A tyrosine flanked by a leucine and, one helical turn on, a glutamate marks the site on FliT, a flagellar protein from Alteromonadales. The binder is a nanobody.

Target sequence: MNQLQAEQKIQSLLLYMAESIEKGNWHKIREADRQLMSLINGIKEASWFTSFEPKLVSLKRDYEKKIQLINAQKEDMSKKMQRHQTDSDGILAYKQLTESIGQ

Starting nanobody: QVQLQESGGGLVQSGGSLRLSCAASRNILRFIRMGWYRQAPGNQRELVASIYAAGFIDYVDSVKGRFTISRDIAENTVYLQMNSLNPEDTAVYYCKGVISRGGEYYHYWGKGTQVTVSS

The two are predicted to dock like this:
């Protein structure tokens, strides 16, 4: 896998996760998180990884911004319905993603 | 310049099959998602199927088990195999690609190909 292919797969996983979070599909979030962790661990051995790290920081920042917008929308819907069911696994998956990219 | 070109549309009888192709002007690995949309007269354009660069595939419920999205990276082409067609599948089918650049998503559409399913 070269650097371009890795970037495109990471971006694709992040898009899929954001859409799955928006829809509340926790199975898809968990699967995508697992694949993202595996991909990042696999590319750490690449000769180009050190030069790629600034891009990972940028991707993390963009992703966090998107997730904040999605969470704001979900909070608004929850208040309108006055019932809220928070999936703790989704919160954990999000935290693991940000720690993996930032670390 | 990103260009998407659909082909394979046409007239087919109910119960028949068609295979749509979407040829891309650049490496399809540049797209973080590609997919097929359709629009029947008087309706909004709807998602039919998506394929993600990471390998995930989604379908709208009405085509599950009948349609299959696939890609050929070497040919820079995405396919939609449509089986067990019925008149409700009649629409213009559009290929779509999504590229992420500078933290923004850019959406590219083909010109569309007509699929007509007769009873």
């Amino acid at each position: 896998m070269n650097q371009l292919q890795a970037e495109q797969k990471i971006q694709s996983l992040l898009l899929y996760m954001a859409e799955s979070i928006e829809k509340g599909n926790w199975h898809k979030i968990r699967e995508a998180d697992r694949q993202l962790m595996s991909l990042i661990n696999g590319i750490k051995e690449a000769s180009w990884f050190t030069s790629f790290e600034p891009k990972l920081v940028s991707l993390k920042r963009d992703y966090e911004k998107k997730i904040q917008l999605i969470n704001a929308q979900k909070e608004d819907m929850s208040k309108k319905m006055q019932r809220h069911q928070t999936d703790s696994d989704g919160i954990l998956a999000y935290k693991q993603l940000t720690e993996s990219i930032g670390q | 310049q990103v260009q998407l070109q659909e082909s394979g549309g046409g007239l087919v009888q109910s119960g028949g099959s068609l295979r749509l192709s979407c040829a891309a002007s650049r490496n399809i690995l540049r797209f973080i998602r590609m997919g097929w949309y359709r629009q029947a007269p008087g309706n909004q354009r709807e998602l039919v199927a998506s394929i993600y660069a990471a390998g995930f595939i989604d379908y709208v419920d009405s085509v599950k088990g009948r349609f299959t999205i696939s890609r050929d990276i070497a040919e820079n082409t995405v396919y939609l195999q449509m089986n067990s067609l019925n008149p409700e599948d009649t629409a213009v089918y559009y290929c779509k690609g999504v590229i992420s650049r500078g933290g923004e998503y850019y959406h590219y559409w083909g010109k569309g190909t007509q699929v007509t399913v007769s009873s």

Structures and outcomes are all computed, with each effect drawn from comparing predicted complexes and none measured. Numbering is sequential along each chain, without an antibody scheme.

The nanobody starts with Ile32, Arg33, Tyr52 and Tyr105 around FliT's Leu15, and Phe56 against its Tyr16. Each candidate mutates the incumbent, the best nanobody so far.

## Candidate 1

Flagging Ser100Lys: probably far looser than the incumbent. This CDR3 serine hydrogen-bonds to FliT's Gln11. With lysine no reliable pose emerges, so the cause is uncertain.

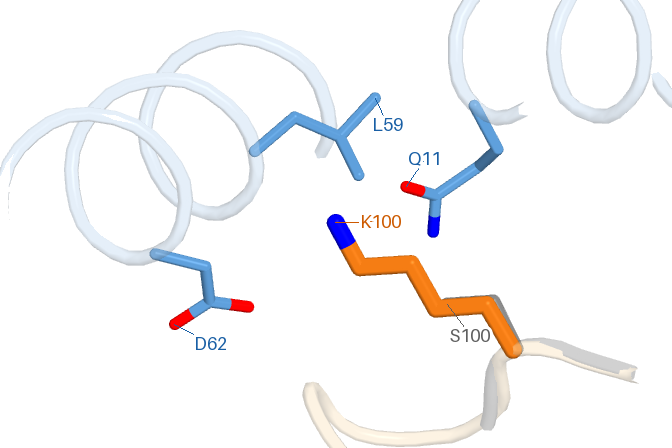
Ser100Lys overlaid on the earlier pose near Gln11, Leu59 and Asp62, with the old side chain gray, the new orange and target residues blue. Only one of the repeated predictions is pictured each time, with dashes for its possible hydrogen bonds; the text goes by what most predictions agree on, which may be fewer bonds.

## Candidate 2

Predicted binding after Phe56Ile + Glu104Ile is far better than the incumbent's, and both carry forward. In CDR2, isoleucine keeps FliT's Leu13, Tyr16 and Gln35 but gives up Glu31 and Ala32. Neighbouring binder residues gain packing, although backbone hydrogen bonds to FliT's Ser12 are lost. In CDR3, Ile104 grazes FliT's Lys66, where glutamate had no steady partner. The smaller residue at 56 may let CDR2 settle closer, but neither mutation is isolated.

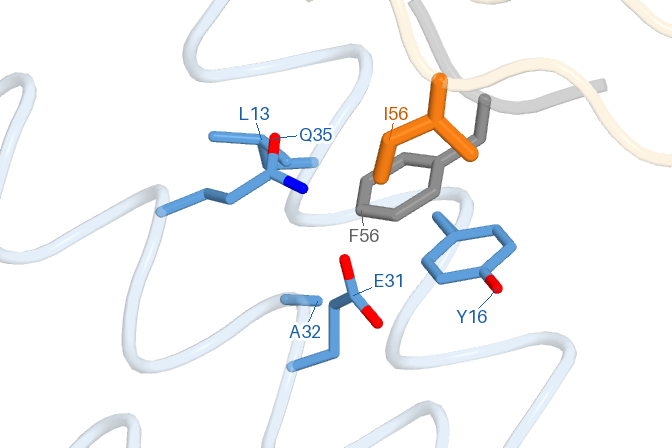
Phe56Ile with FliT's Leu13, Tyr16, Glu31, Ala32 and Gln35.

## Candidate 3

Tyr52Lys + Asp58Gln renders the binder far less potent in prediction, with no dependable pose. Tyr52 lies against FliT's Ser12, Leu15 and Tyr16 and hydrogen-bonds to Glu19, while Asp58 forms a salt bridge with its Lys28. Losing the ring, the acid or both could be responsible.

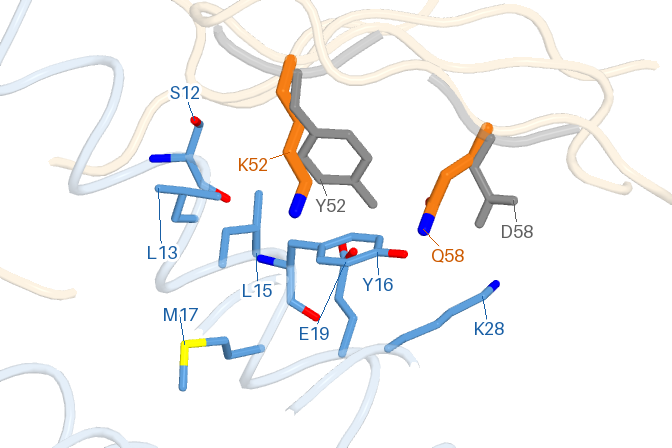
Tyr52Lys + Asp58Gln overlaid on the earlier pose near FliT's Leu15, Tyr16, Glu19 and Lys28.

## Candidate 4

Flagging Arg30Ser + Ser100Arg + Ile104Glu: probably much looser than the incumbent. Position 30 brushes FliT's Gln8 either way. Arg100 rests against the target's Gln11 without serine's hydrogen bond, and the binder's Gly103 loses its backbone bond to FliT's Lys66 as glutamate returns next door. The blame cannot be divided.

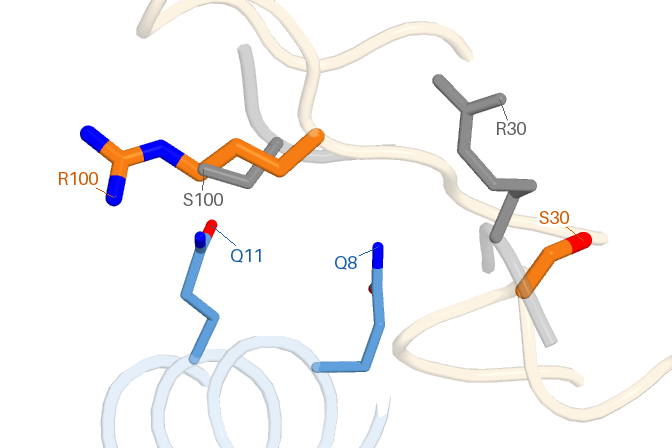
Ser100Arg + Arg30Ser with FliT's Gln8 and Gln11.

## Candidate 5

Modelled binding after Val98Ile + Ser100Lys + Ile104Glu is far worse than the incumbent's, and the pose is unresolved. Val98 only skims FliT's Leu15. Lysine at 100 has already fared badly alone, so we learn little about its companions.

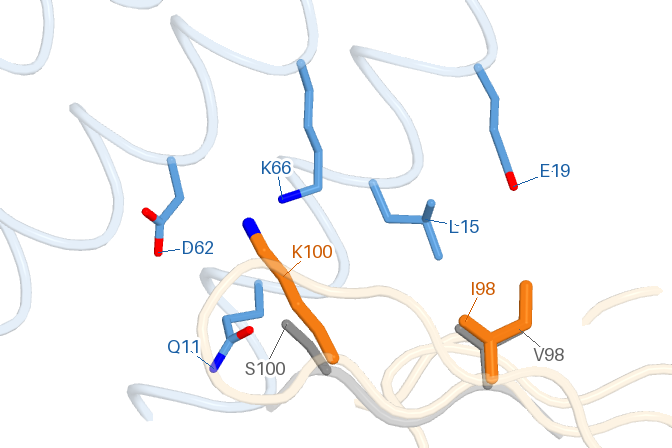
Ser100Lys + Val98Ile overlaid on the earlier pose near FliT's Gln11, Leu15 and Asp62.

## Candidate 6

Ile32Val + Tyr105Ser is predicted to render the binder much less potent, without a convincing pose. Ile32 in CDR1 spans FliT's Gln8, Gln11, Ser12 and Leu15, and Tyr105 covers its Leu15 and Lys66. Shrinking both plausibly leaves that leucine poorly buried.

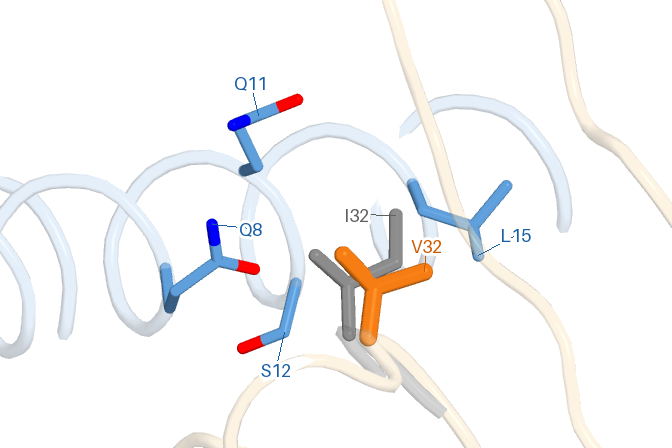
Ile32Val with FliT's Gln8, Gln11, Ser12 and Leu15.

## Candidate 7

Flagging Leu29Phe: probably tighter than the incumbent, which it replaces. The CDR1 leucine only brushes FliT's Gln5 and Gln8, whereas the ring reaches Leu4. That hydrophobic contact seems to outweigh losing the binder's Gly103 backbone bond to the target's Lys66.

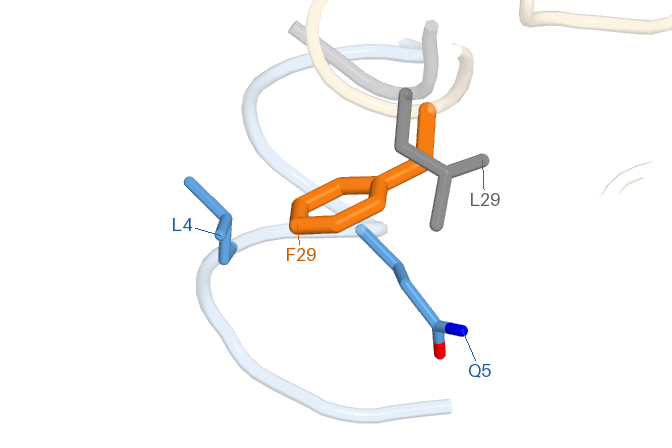
Leu29Phe with FliT's Leu4 and Gln5.

## Candidate 8

Expected binding after Arg33Tyr + Ser100Gln falls far below the incumbent's. Tyr33 still touches FliT's Leu15 but cannot replace arginine's salt bridge to Glu19. Gln100 meets the target's Gln11 without a hydrogen bond. Packing alone seems a poor substitute for these polar links.

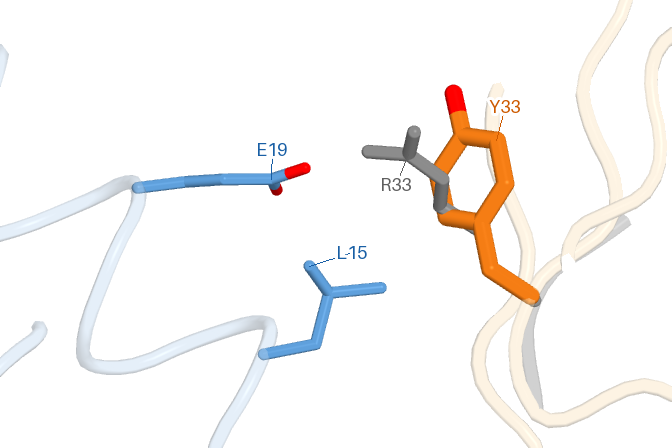
Arg33Tyr with FliT's Leu15 and Glu19.

## Candidate 9

Tyr105Met renders the binder far less potent in the model. Methionine keeps FliT's Leu15 but loses the packing and hydrogen bond that tyrosine now makes with Lys66. The binder's Phe29 also leaves the target's Leu4. A flexible chain probably covers this surface less well than a broad ring.

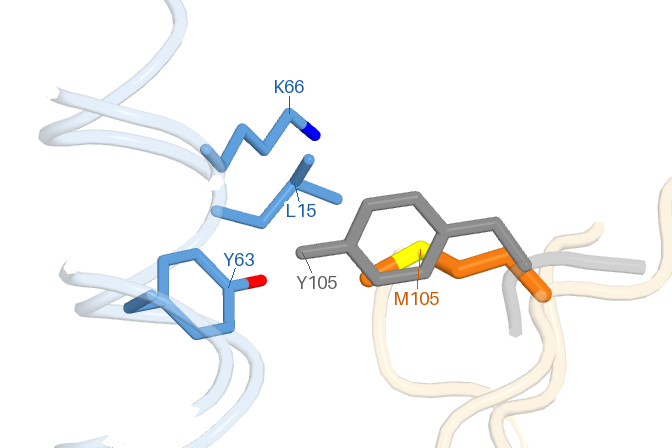
Tyr105Met with FliT's Leu15, Tyr63 and Lys66.

## Candidate 10

Flagging Phe29Asn + Asp58Glu: probably indistinguishable from the incumbent, which stays. Asn29 gives up FliT's Leu4 and just grazes Gln8. Glu58 preserves the salt bridge to the target's Lys28 and adds packing on Tyr16. The binder's Gly103 regains its backbone bond, while Ile56 leaves FliT's Leu13. Gains and losses may cancel.

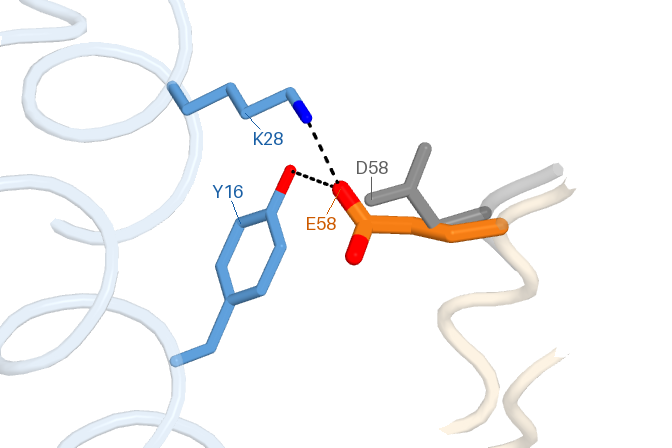
Asp58Glu with FliT's Tyr16 and Lys28.

## Candidate 11

Computed binding after Arg33Val + Ala53Ile is far worse than the incumbent's, with no trustworthy pose. Valine removes the charge that pairs with FliT's Glu19, and isoleucine adds bulk where alanine already meets the target's Gln8. Either could suffice.

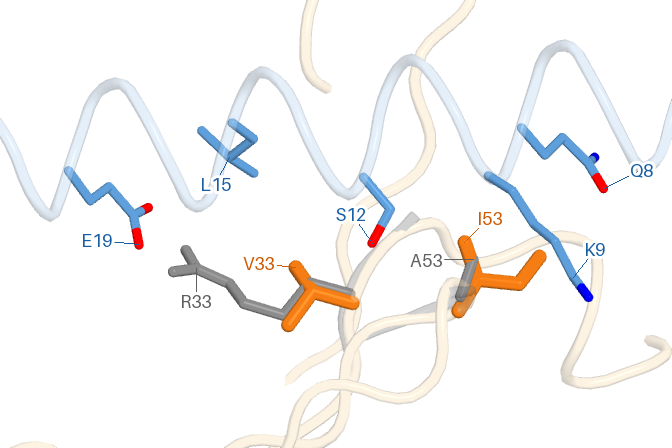
Ala53Ile + Arg33Val with FliT's Gln8, Ser12, Leu15 and Glu19.

## Candidate 12

Phe29Tyr + Ala53Arg + Tyr105Ala should render the binder much less potent, and the model cannot place it confidently. Adding a hydroxyl at 29 looks mild beside putting a long cation against FliT's Gln8 and stripping a ring from its Leu15 and Lys66, though the effects are inseparable.

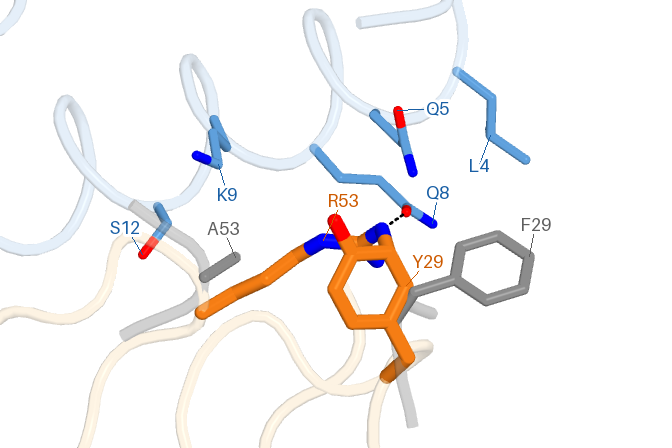
Ala53Arg + Phe29Tyr with FliT's Leu4, Gln5, Gln8, Lys9 and Ser12.

## Candidate 13

Flagging Arg30His + Ala53Asn + Ala54Lys: probably far looser than the incumbent, with no settled pose. Arg30 is peripheral, but Ala54 nestles against FliT's Lys9 and Leu13, its backbone bonded to Ser12. Enlarging both alanines may crowd the helix, and the new lysine could repel the target's Lys9.

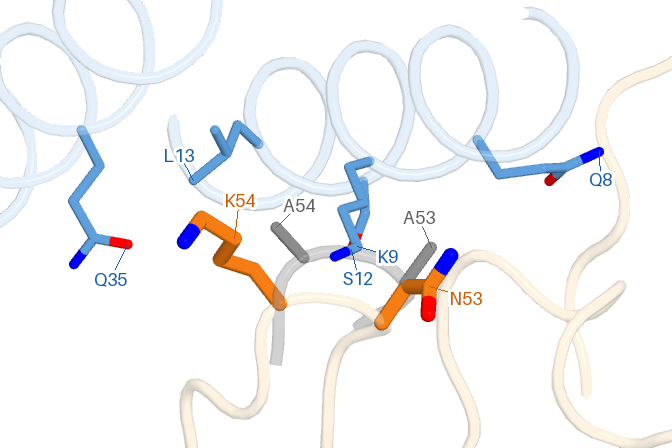
Ala54Lys + Ala53Asn with FliT's Gln8, Lys9, Ser12 and Leu13.

## Candidate 14

Predicted binding after Ala53Leu is far worse than the incumbent's, again without a reliable pose. This time position 53 is isolated. There seems to be little room beyond a methyl group beside FliT's Gln8, which also fits the results with isoleucine, arginine and asparagine.

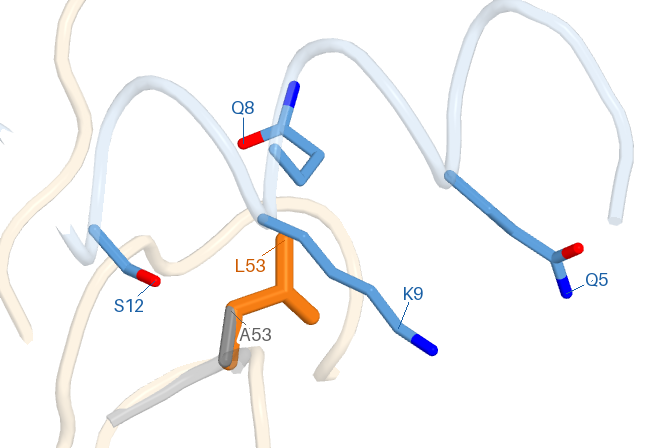
Ala53Leu overlaid on the earlier pose near FliT's Gln5, Gln8, Lys9 and Ser12.

## Candidate 15

Ser100Arg + Gly102Arg + Tyr105Trp renders the binder more potent in prediction, and all three carry forward. Arg100 keeps the hydrogen bond to FliT's Gln11, packs against Gln11, Asp62 and Tyr63, and forms a salt bridge with Asp62. Trp105 holds the target's Leu15 and trades Lys66 for Tyr63. Position 102 still has no steady partner, and the binder's Phe29 shifts from FliT's Leu4 to Lys9. Arginine missed Asp62 in candidate 4, so its value probably depends on its neighbours.

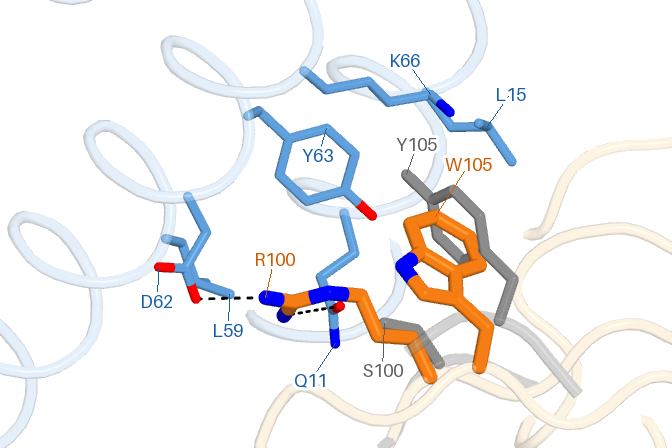
Ser100Arg + Tyr105Trp with FliT's Gln11, Leu15, Asp62, Tyr63 and Lys66.

## Candidate 16

Flagging Ala54Ile + Asp58Glu: probably far looser than the incumbent, with the pose undetermined. Glu58 kept its salt bridge in candidate 10, so suspicion falls on the branched isoleucine, which may push CDR2 away from FliT's Lys9, Ser12 and Leu13.

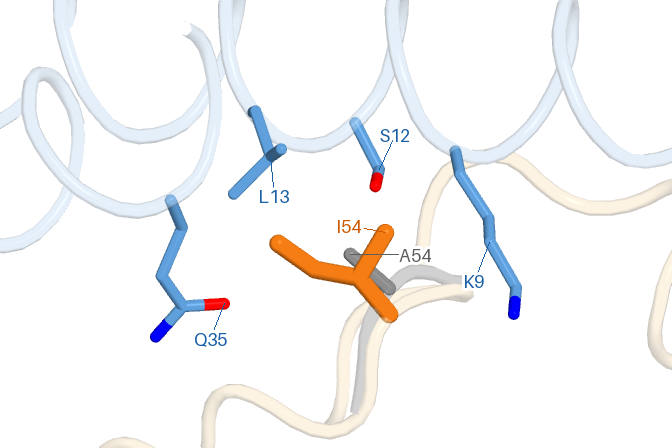
Ala54Ile overlaid on the earlier pose near FliT's Lys9, Ser12, Leu13 and Gln35.

## Candidate 17

Modelled binding after Arg100Phe is worse than the incumbent's. The ring lies against FliT's Glu7 and Gln11 but forfeits the Gln11 hydrogen bond, the Asp62 salt bridge and the Tyr63 contact. Packing shifts elsewhere, with both gains and losses. Arginine's polar reach appears to matter in this setting.

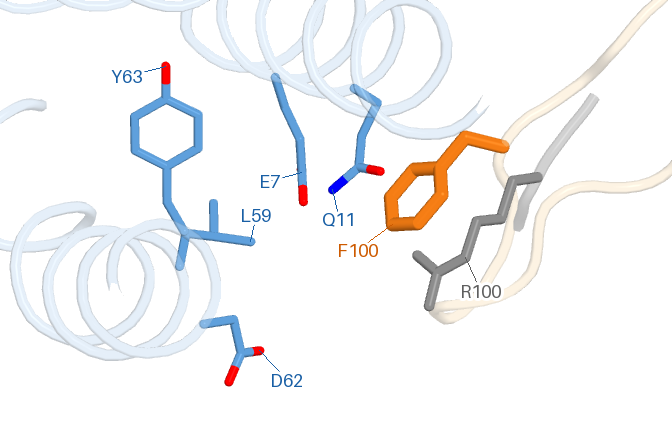
Arg100Phe with FliT's Glu7, Gln11, Asp62 and Tyr63.

## What FliT wants

Candidate 15 is the overall best, with a confidently modelled interface and far better predicted binding than the start. It carries Leu29Phe + Phe56Ile + Ser100Arg + Gly102Arg + Glu104Ile + Tyr105Trp.

Final nanobody: QVQLQESGGGLVQSGGSLRLSCAASRNIFRFIRMGWYRQAPGNQRELVASIYAAGIIDYVDSVKGRFTISRDIAENTVYLQMNSLNPEDTAVYYCKGVIRRRGIWYHYWGKGTQVTVSS

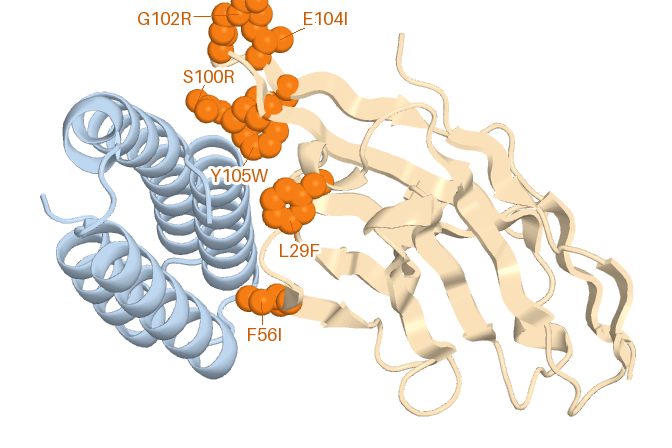
The final complex, with FliT pale blue, the nanobody pale orange and side chains that differ from the start as orange spheres.

The predictions favor surrounding FliT's Leu15 with the binder's Ile32, Tyr52 and a large aromatic at 105, while Ile56 meets the target's Leu13 and Tyr16. Phenylalanine at 29 helps, though it may be replaceable.

Around that core they favor matched charges: Arg33 for FliT's Glu19, an acid at 58 for its Lys28, and, with suitable neighbours, Arg100 for its Gln11 and Asp62. Support for positions 32, 33, 52, 56 and 58 comes from contacts and combined mutations only.

The models argue against enlarging Ala53 and probably Ala54, removing the ring at 105, placing lysine at 100, or trading polar links for packing alone.